User: How can a small helical binder grip a nuclease from Desulfobacterales at a site where prolines and a tryptophan lie among charged side chains?

Target: MTMRIRNDTPPEAWEQERVFDWIRGNEDQYPKLQLAYSTLNGVKLSPGLSVKMKRQGNKRGVPDIVLPARSGSGEYSGLYLELKRIKGGKVSKEQKEYISRLREENYCAEVVKGHKEAIARIKRYLAA

Starting binder: EKTDAEEFLEWVKKRFSKEDYEEVLKIYEKLKKKYKDVEEIDDKFMEEFMKWYEKKKKEEEKNQ

The two are predicted to dock like this:
């Protein structure tokens, strides 16, 4: 196996693809999902590319999934999800700190384990 | 209905070499023979996959 860009944790990459499969399949019903995107935090980069991306603003600890749309109630301005595999996924100190700071800015930010939990949380966010 | 391990294994088949997929498939089949509970198989497969994957990365770094 030789991959130029590959995932640090393939099970989490698979979970994330399942989330975005659902997002893309439901954009007609929930137009706000068109704003959702992912970060590069789950992608293993070569040392040279890693330095380049950091210089261009890539940041450790940022949640993997971002929905920059208002909640259903309008109370929150965005949802940030740190996606972990169901078992064995660890939340780093940087990730915990970033989530805390997002909450201070009145965003919803959470750790979710697996794509089913992530999708359920997105649905609640959009309904609330 | 496909289990999480079965879906992930299909994902691996599409993204890894045939040789790597066959190695991962052997890991899965060994676990299916040893365990009966679906959730236990799913969990153990993801753990064993990560051990295999980290070993493969180290081997590729050593050979390059």
């Amino acid at each position: 196996m030789t991959m130029r860009i590959r995932n640090d944790t393939p099970p989490e990459a698979w979970e994330q693809e399942r989330v975005f499969d659902w997002i893309r399949g439901n954009e007609d019903q929930y137009p706000k999902l068109q704003l959702a995107y992912s970060t590069l935090n789950g992608v293993k980069l070569s040392p040279g590319l890693s330095v380049k991306m950091k210089r261009q603003g890539n940041k450790r600890g940022v949640p993997d999934i971002v929905l920059p749309a208002r909640s259903g109630s309008g109370e929150y301005s965005g949802l940030y999800l740190e996606l972990k595999r169901i078992k064995g996924g660890k939340v780093s100190k940087e990730q915990k700190e970033y989530i805390s700071r997002l909450r201070e800015e009145n965003y919803c930010a959470e750790v979710v384990k697996g794509h089913k939990e992530a999708i359920a949380r997105i649905k609640r966010y959009l309904a609330a | 209905e496909k289990t999480d391990a079965e879906e992930f294994l299909e994902w691996v088949k599409k993204r890894f070499s045939k040789e790597d997929y066959e190695e991962v498939l052997k890991i899965y089949e060994k676990l299916k023979k040893k365990y009966k509970d679906v959730e236990e198989i799913d969990d153990k497969f993801m753990e064993e996959f990560m051990k295999w994957y980290e070993k493969k990365k180290k081997e590729e770094e050593k050979n390059q």

Reply: It has to cover nonpolar rings while accommodating the charges around them. Initially, its first and third helices surround target Pro10, Pro11 and Trp14, with salt bridges at the edges. All structures and binding effects described here are computed, not measured.

User: What do the binder mutations p.Trp11Tyr and p.Met50Gln do?

Reply: Predicted binding is reduced. Binder Trp11 covers target Pro10, Ala13 and Trp14 and hydrogen-bonds to target Glu17; the smaller tyrosine loses that bond and the first two contacts. Binder Gln50 gains a backbone hydrogen bond to target Asp8 but leaves target Pro11. Poorer proline coverage may explain the cost.

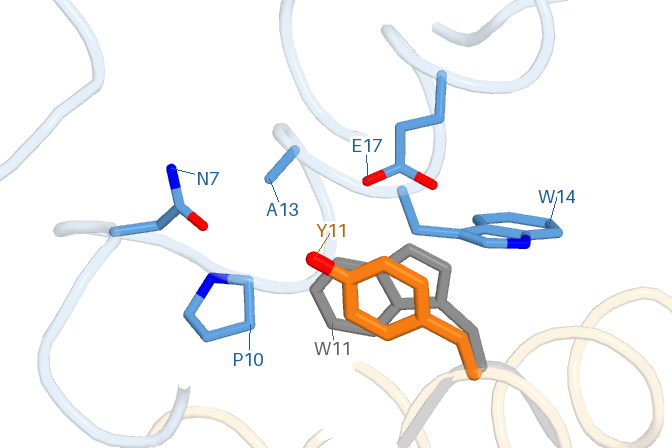
p.Trp11Tyr near target Pro10, Trp14 and Glu17, with the old side chain gray, the new orange and target residues blue. Dashes in these pictures mark polar contacts in a single prediction; the text counts only contacts that most of the models share.

User: And p.Phe8Tyr with p.Tyr53Ile?

Reply: This variant ranks far worse, with no reliably placed complex. Binder Phe8 normally nestles against target Pro10, Pro11 and Trp14, where a hydroxyl may be hard to bury. Isoleucine also cannot reproduce binder Tyr53's hydrogen bond to the target Asn7 backbone.

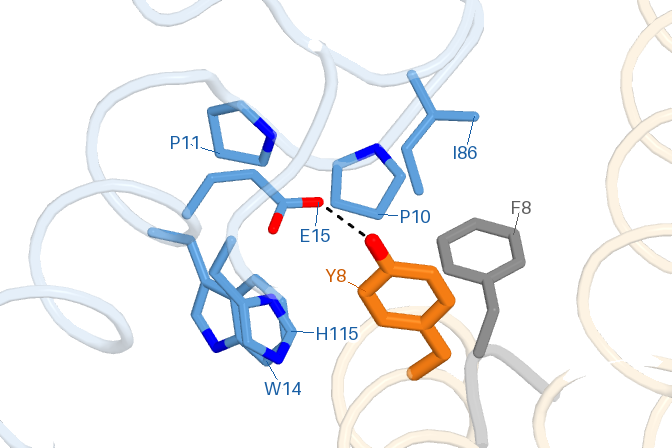
p.Phe8Tyr beside target Pro10, Pro11 and Trp14.

User: What about p.Arg15Asn and p.Glu60Leu?

Reply: They are predicted to be very damaging, and the binding geometry becomes uncertain. Both remove charges that formed salt bridges: binder Arg15 with target Glu17, and binder Glu60 with target Arg6. Either loss could matter.

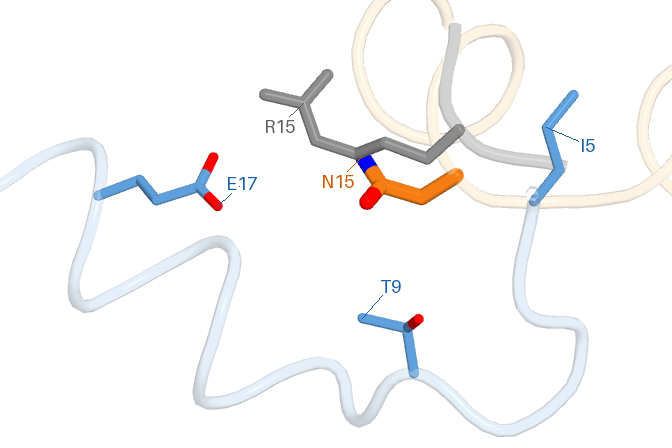
p.Arg15Asn with target Ile5, Thr9 and Glu17.

User: How do p.Phe8Val and p.Tyr53Glu fare?

Reply: They are expected to hurt badly. No dependable arrangement emerges, but valine probably underfills the phenylalanine's space, while glutamate puts a charge where a ring lay against target Pro10.

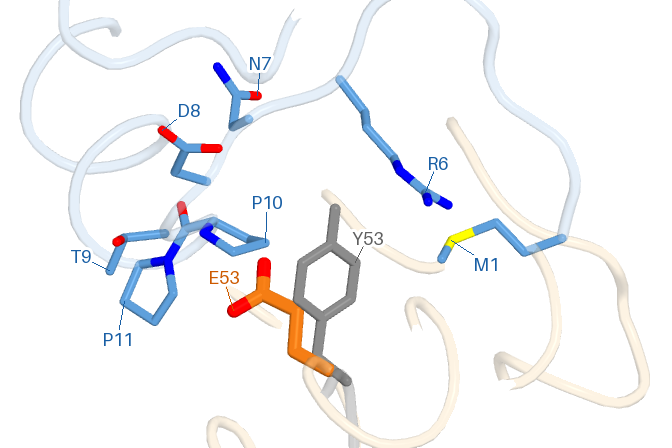
p.Tyr53Glu overlaid on the earlier pose, near target Asn7 and Pro10.

User: What happens with p.Glu7Gln and p.Arg15Ala?

Reply: Predicted binding is greatly reduced, leaving the binder's position unresolved. Its first helix gives up the charges that paired with target Arg18 and Glu17, which may help align it.

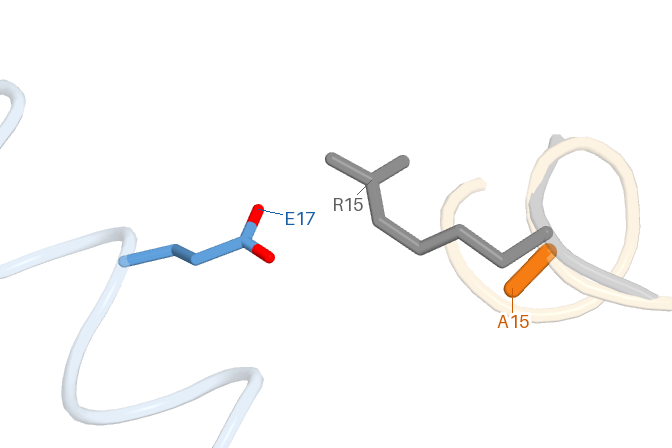
p.Arg15Ala overlaid on the earlier pose, beside target Glu17.

User: And p.Phe8His plus p.Phe49Trp?

Reply: The pair is predicted to destabilize the complex severely. Both binder phenylalanines touched target Pro10 and Pro11. Histidine may be too polar there, or tryptophan too bulky, though the new contacts cannot be established.

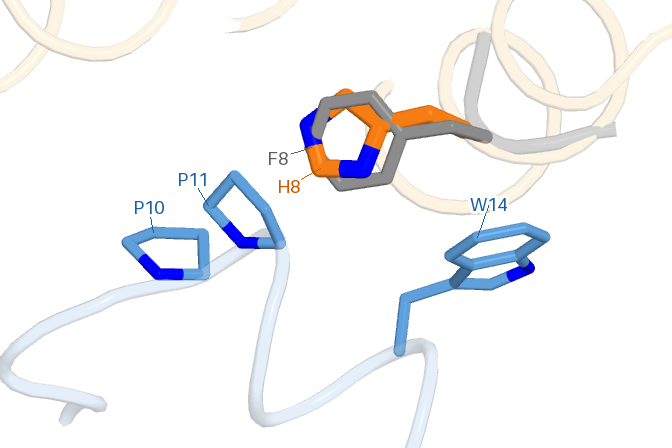
p.Phe8His overlaid on the earlier pose, with target Pro10, Pro11 and Trp14.

User: What about p.Arg15Pro with p.Phe16Met?

Reply: This ranks far worse and yields no trustworthy placement. Proline cannot bridge to target Glu17 and may distort the first helix's end. Binder Phe16, in the following loop, only grazed target Pro10, but might support the fold.

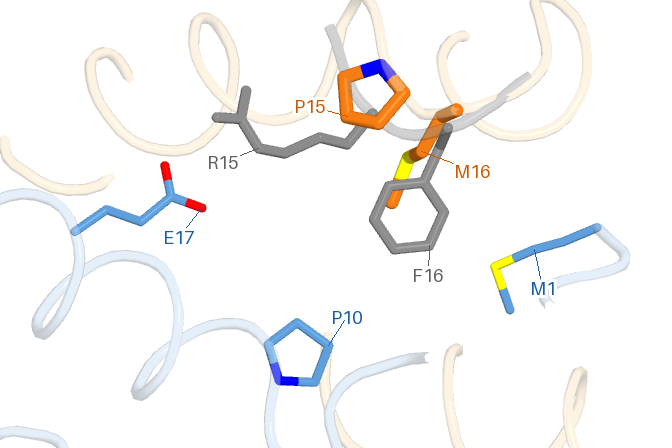
p.Arg15Pro and p.Phe16Met overlaid on the earlier pose, near target Pro10 and Glu17.

User: How about p.Glu7Asp and p.Glu19Lys?

Reply: Predicted binding is improved, and both mutations enter the working design. The shorter binder Asp7 keeps the salt bridge to target Arg18 and the packing against target Trp14, and adds a hydrogen bond to that tryptophan. Elsewhere, binder Glu47 pairs with target Lys87, binder Met50 reaches target Arg85, and binder Lys57 no longer sits near the like-charged target Lys44. Binder position 19, in the second helix, makes no lasting contact, so aspartate is the likelier cause, though it is not tested alone.

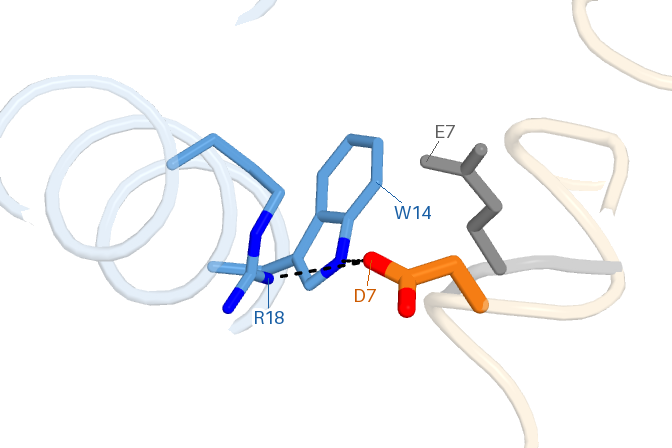
p.Glu7Asp beside target Trp14 and Arg18.

User: From there, what do p.Asp4Glu and p.Met50Gln do?

Reply: They are predicted to be strongly damaging. Binder Glu4 gains a salt bridge to target Lys116, but binder Gln50 loses target Thr9 and Pro11, and binder Met46 also leaves that proline. An extra charge pair apparently cannot repay the lost packing.

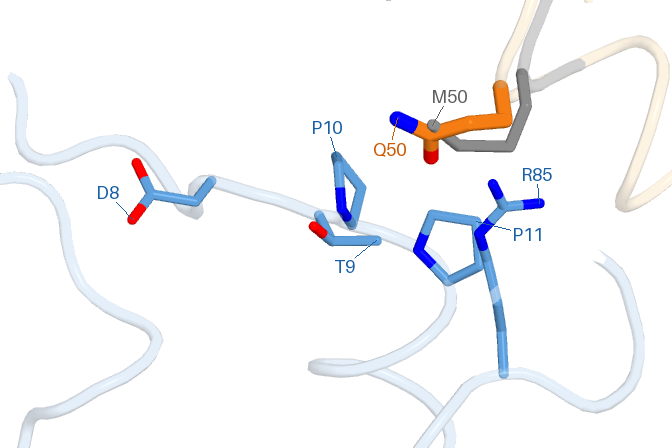
p.Met50Gln among target Thr9, Pro11 and Arg85.

User: And p.Glu1Gln with p.Glu61Ala?

Reply: Predicted binding is essentially unchanged, and neither is kept. Both positions lie near the binder's ends, without steady target contact before or after.

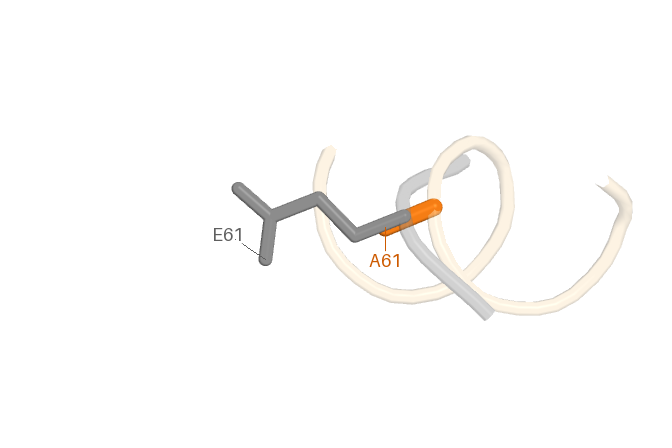
p.Glu61Ala, with no target residue close enough to draw.

User: What follows from p.Asp7Lys and p.Arg15Phe?

Reply: The variant ranks worse. Binder Lys7 still touches target Trp14 but loses the hydrogen bond, along with the bridge to target Arg18, whose charge it now shares. Binder Phe15 merely brushes target Glu17. The third helix sheds contacts too, suggesting that the disturbance spreads.

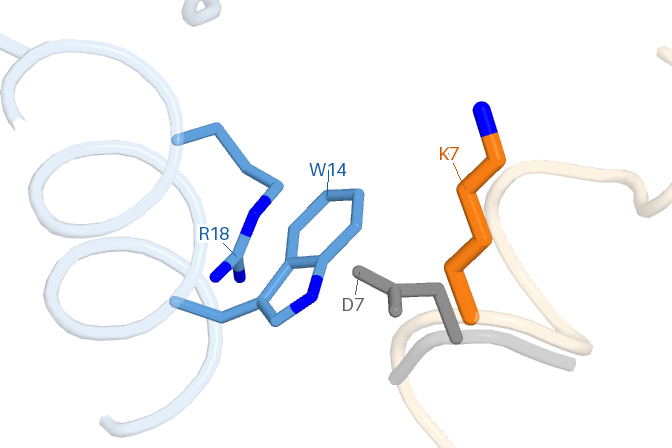
p.Asp7Lys beside target Trp14 and Arg18.

User: What about p.Met46Lys and p.Met50Tyr?

Reply: They are expected to hurt greatly, and no clear binding mode remains. Both binder methionines lay against target Pro11, with Met46 also meeting target Trp14. A charge or a rigid ring may fit poorly where flexible nonpolar chains sat.

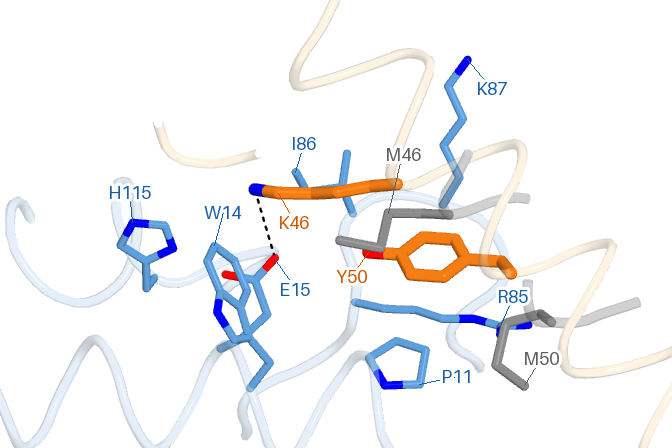
p.Met46Lys and p.Met50Tyr near target Pro11, Trp14 and Arg85.

User: And p.Asp7Glu with p.Asp43Lys?

Reply: Predicted binding is sharply reduced. Restoring binder Glu7 keeps its salt bridge but forfeits the hydrogen bond to target Trp14. In the third helix, binder Lys43 loses the aspartate's pairing with target Lys87, plausibly through repulsion.

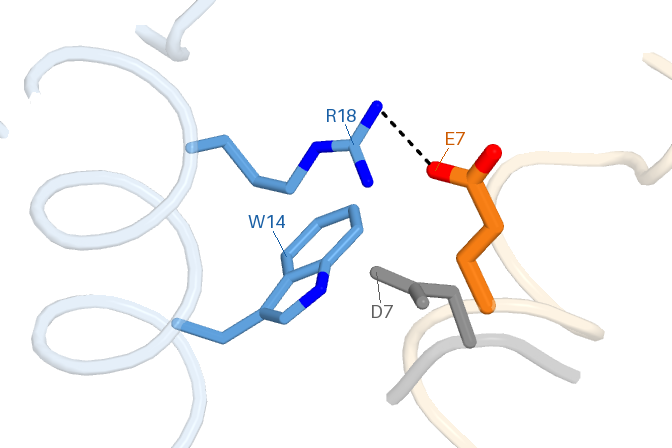
p.Asp7Glu with target Trp14 and Arg18.

User: How do p.Arg15Ser and p.Asp43Tyr compare?

Reply: They rank far below the working design. Binder Ser15 no longer reaches target Glu17, binder Tyr43 touches target Lys87 without pairing charges, and binder Phe8 slips off target Pro10. Touch alone seems a poor substitute for these salt bridges.

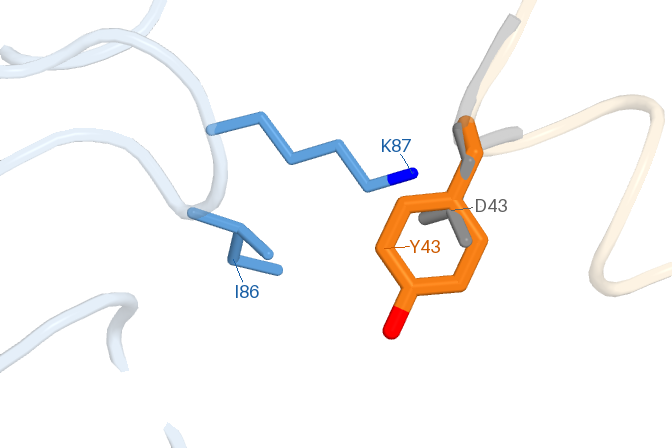
p.Asp43Tyr beside target Ile86 and Lys87.

User: What do p.Glu1Gln and p.Leu31Val do?

Reply: They are predicted to be advantageous, and both join the working design. Neither position steadily touches the target, before or after, so contacts do not explain the gain. The earlier neutral variant containing p.Glu1Gln hints at an indirect effect of binder Val31, in the second helix, without proving it.

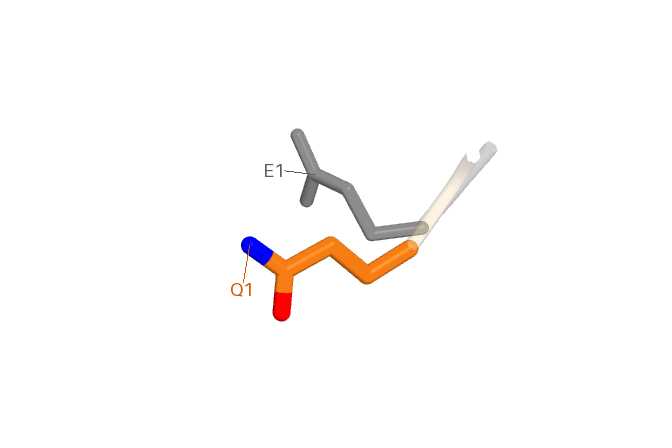
p.Glu1Gln, with no target residue within drawing range.

User: And p.Phe8Val plus p.Met50Phe?

Reply: These are predicted to destabilize the complex greatly, leaving its geometry in doubt. Valine offers target Trp14 and the prolines less surface, while phenylalanine may not follow methionine's path along target Thr9, Pro11 and Arg85.

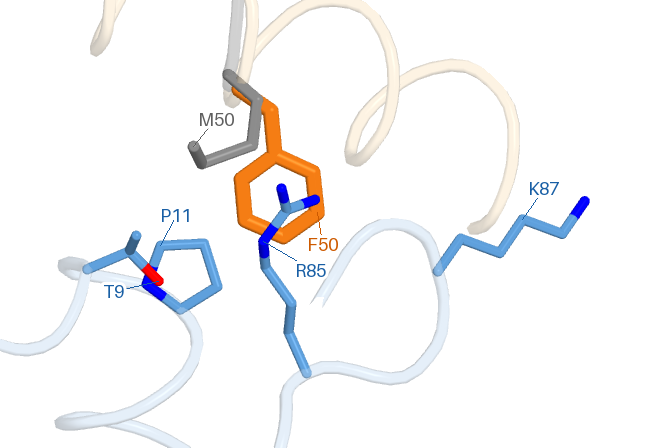
p.Met50Phe overlaid on the earlier pose, near target Thr9, Pro11 and Arg85.

User: What about p.Phe8Leu with p.Tyr53Lys?

Reply: This variant ranks far worse, without a credible docked arrangement. Leucine stays nonpolar but lacks phenylalanine's flat face, and lysine replaces another ring resting on target Pro10. Either could be responsible.

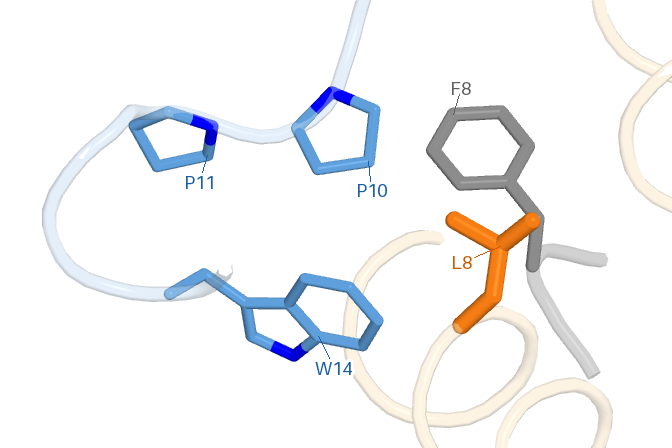
p.Phe8Leu beside target Pro10, Pro11 and Trp14.

User: Which design comes out best overall?

Reply: The one carrying p.Glu1Gln, p.Glu7Asp, p.Glu19Lys and p.Leu31Val. Its predicted binding is far better than the starting binder's, and its interface is confidently modelled.

Final binder: QKTDAEDFLEWVKKRFSKKDYEEVLKIYEKVKKKYKDVEEIDDKFMEEFMKWYEKKKKEEEKNQ

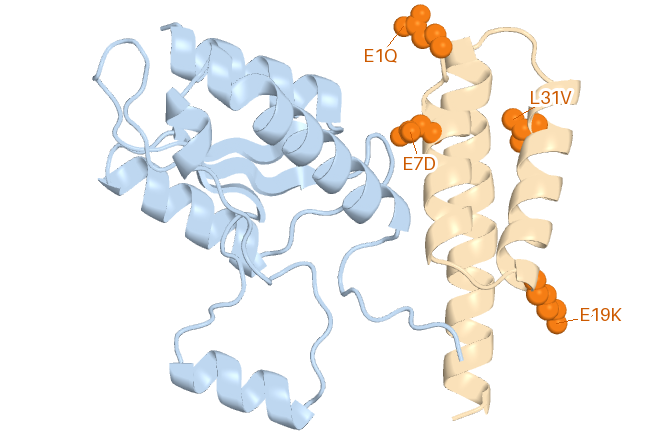
The final complex, with the target pale blue, the binder pale orange and side chains that differ from the start as orange spheres.

User: So what does this target want from a binder?

Reply: The predictions favor a nonpolar cradle around target Pro10, Pro11 and Trp14. The binder builds it from aromatic Phe8, Trp11, Phe16, Phe49 and Tyr53, plus flexible Met46 and Met50.

Around it, they favor complementary charges: binder Asp7 for target Arg18, binder Arg15 for target Glu17, and binder Asp43 for target Lys87. The short acid at binder position 7 also hydrogen-bonds to target Trp14, and binder Asp4 pairs with target Lys116 in the final model.

They disfavor shrinking the cradle's rings, adding polarity or rigid bulk within it, and removing or reversing the surrounding charges. Every variant altering binder Phe8, Arg15 or Met50 ranks lower, although the mutations come in pairs, so each position's share remains an inference.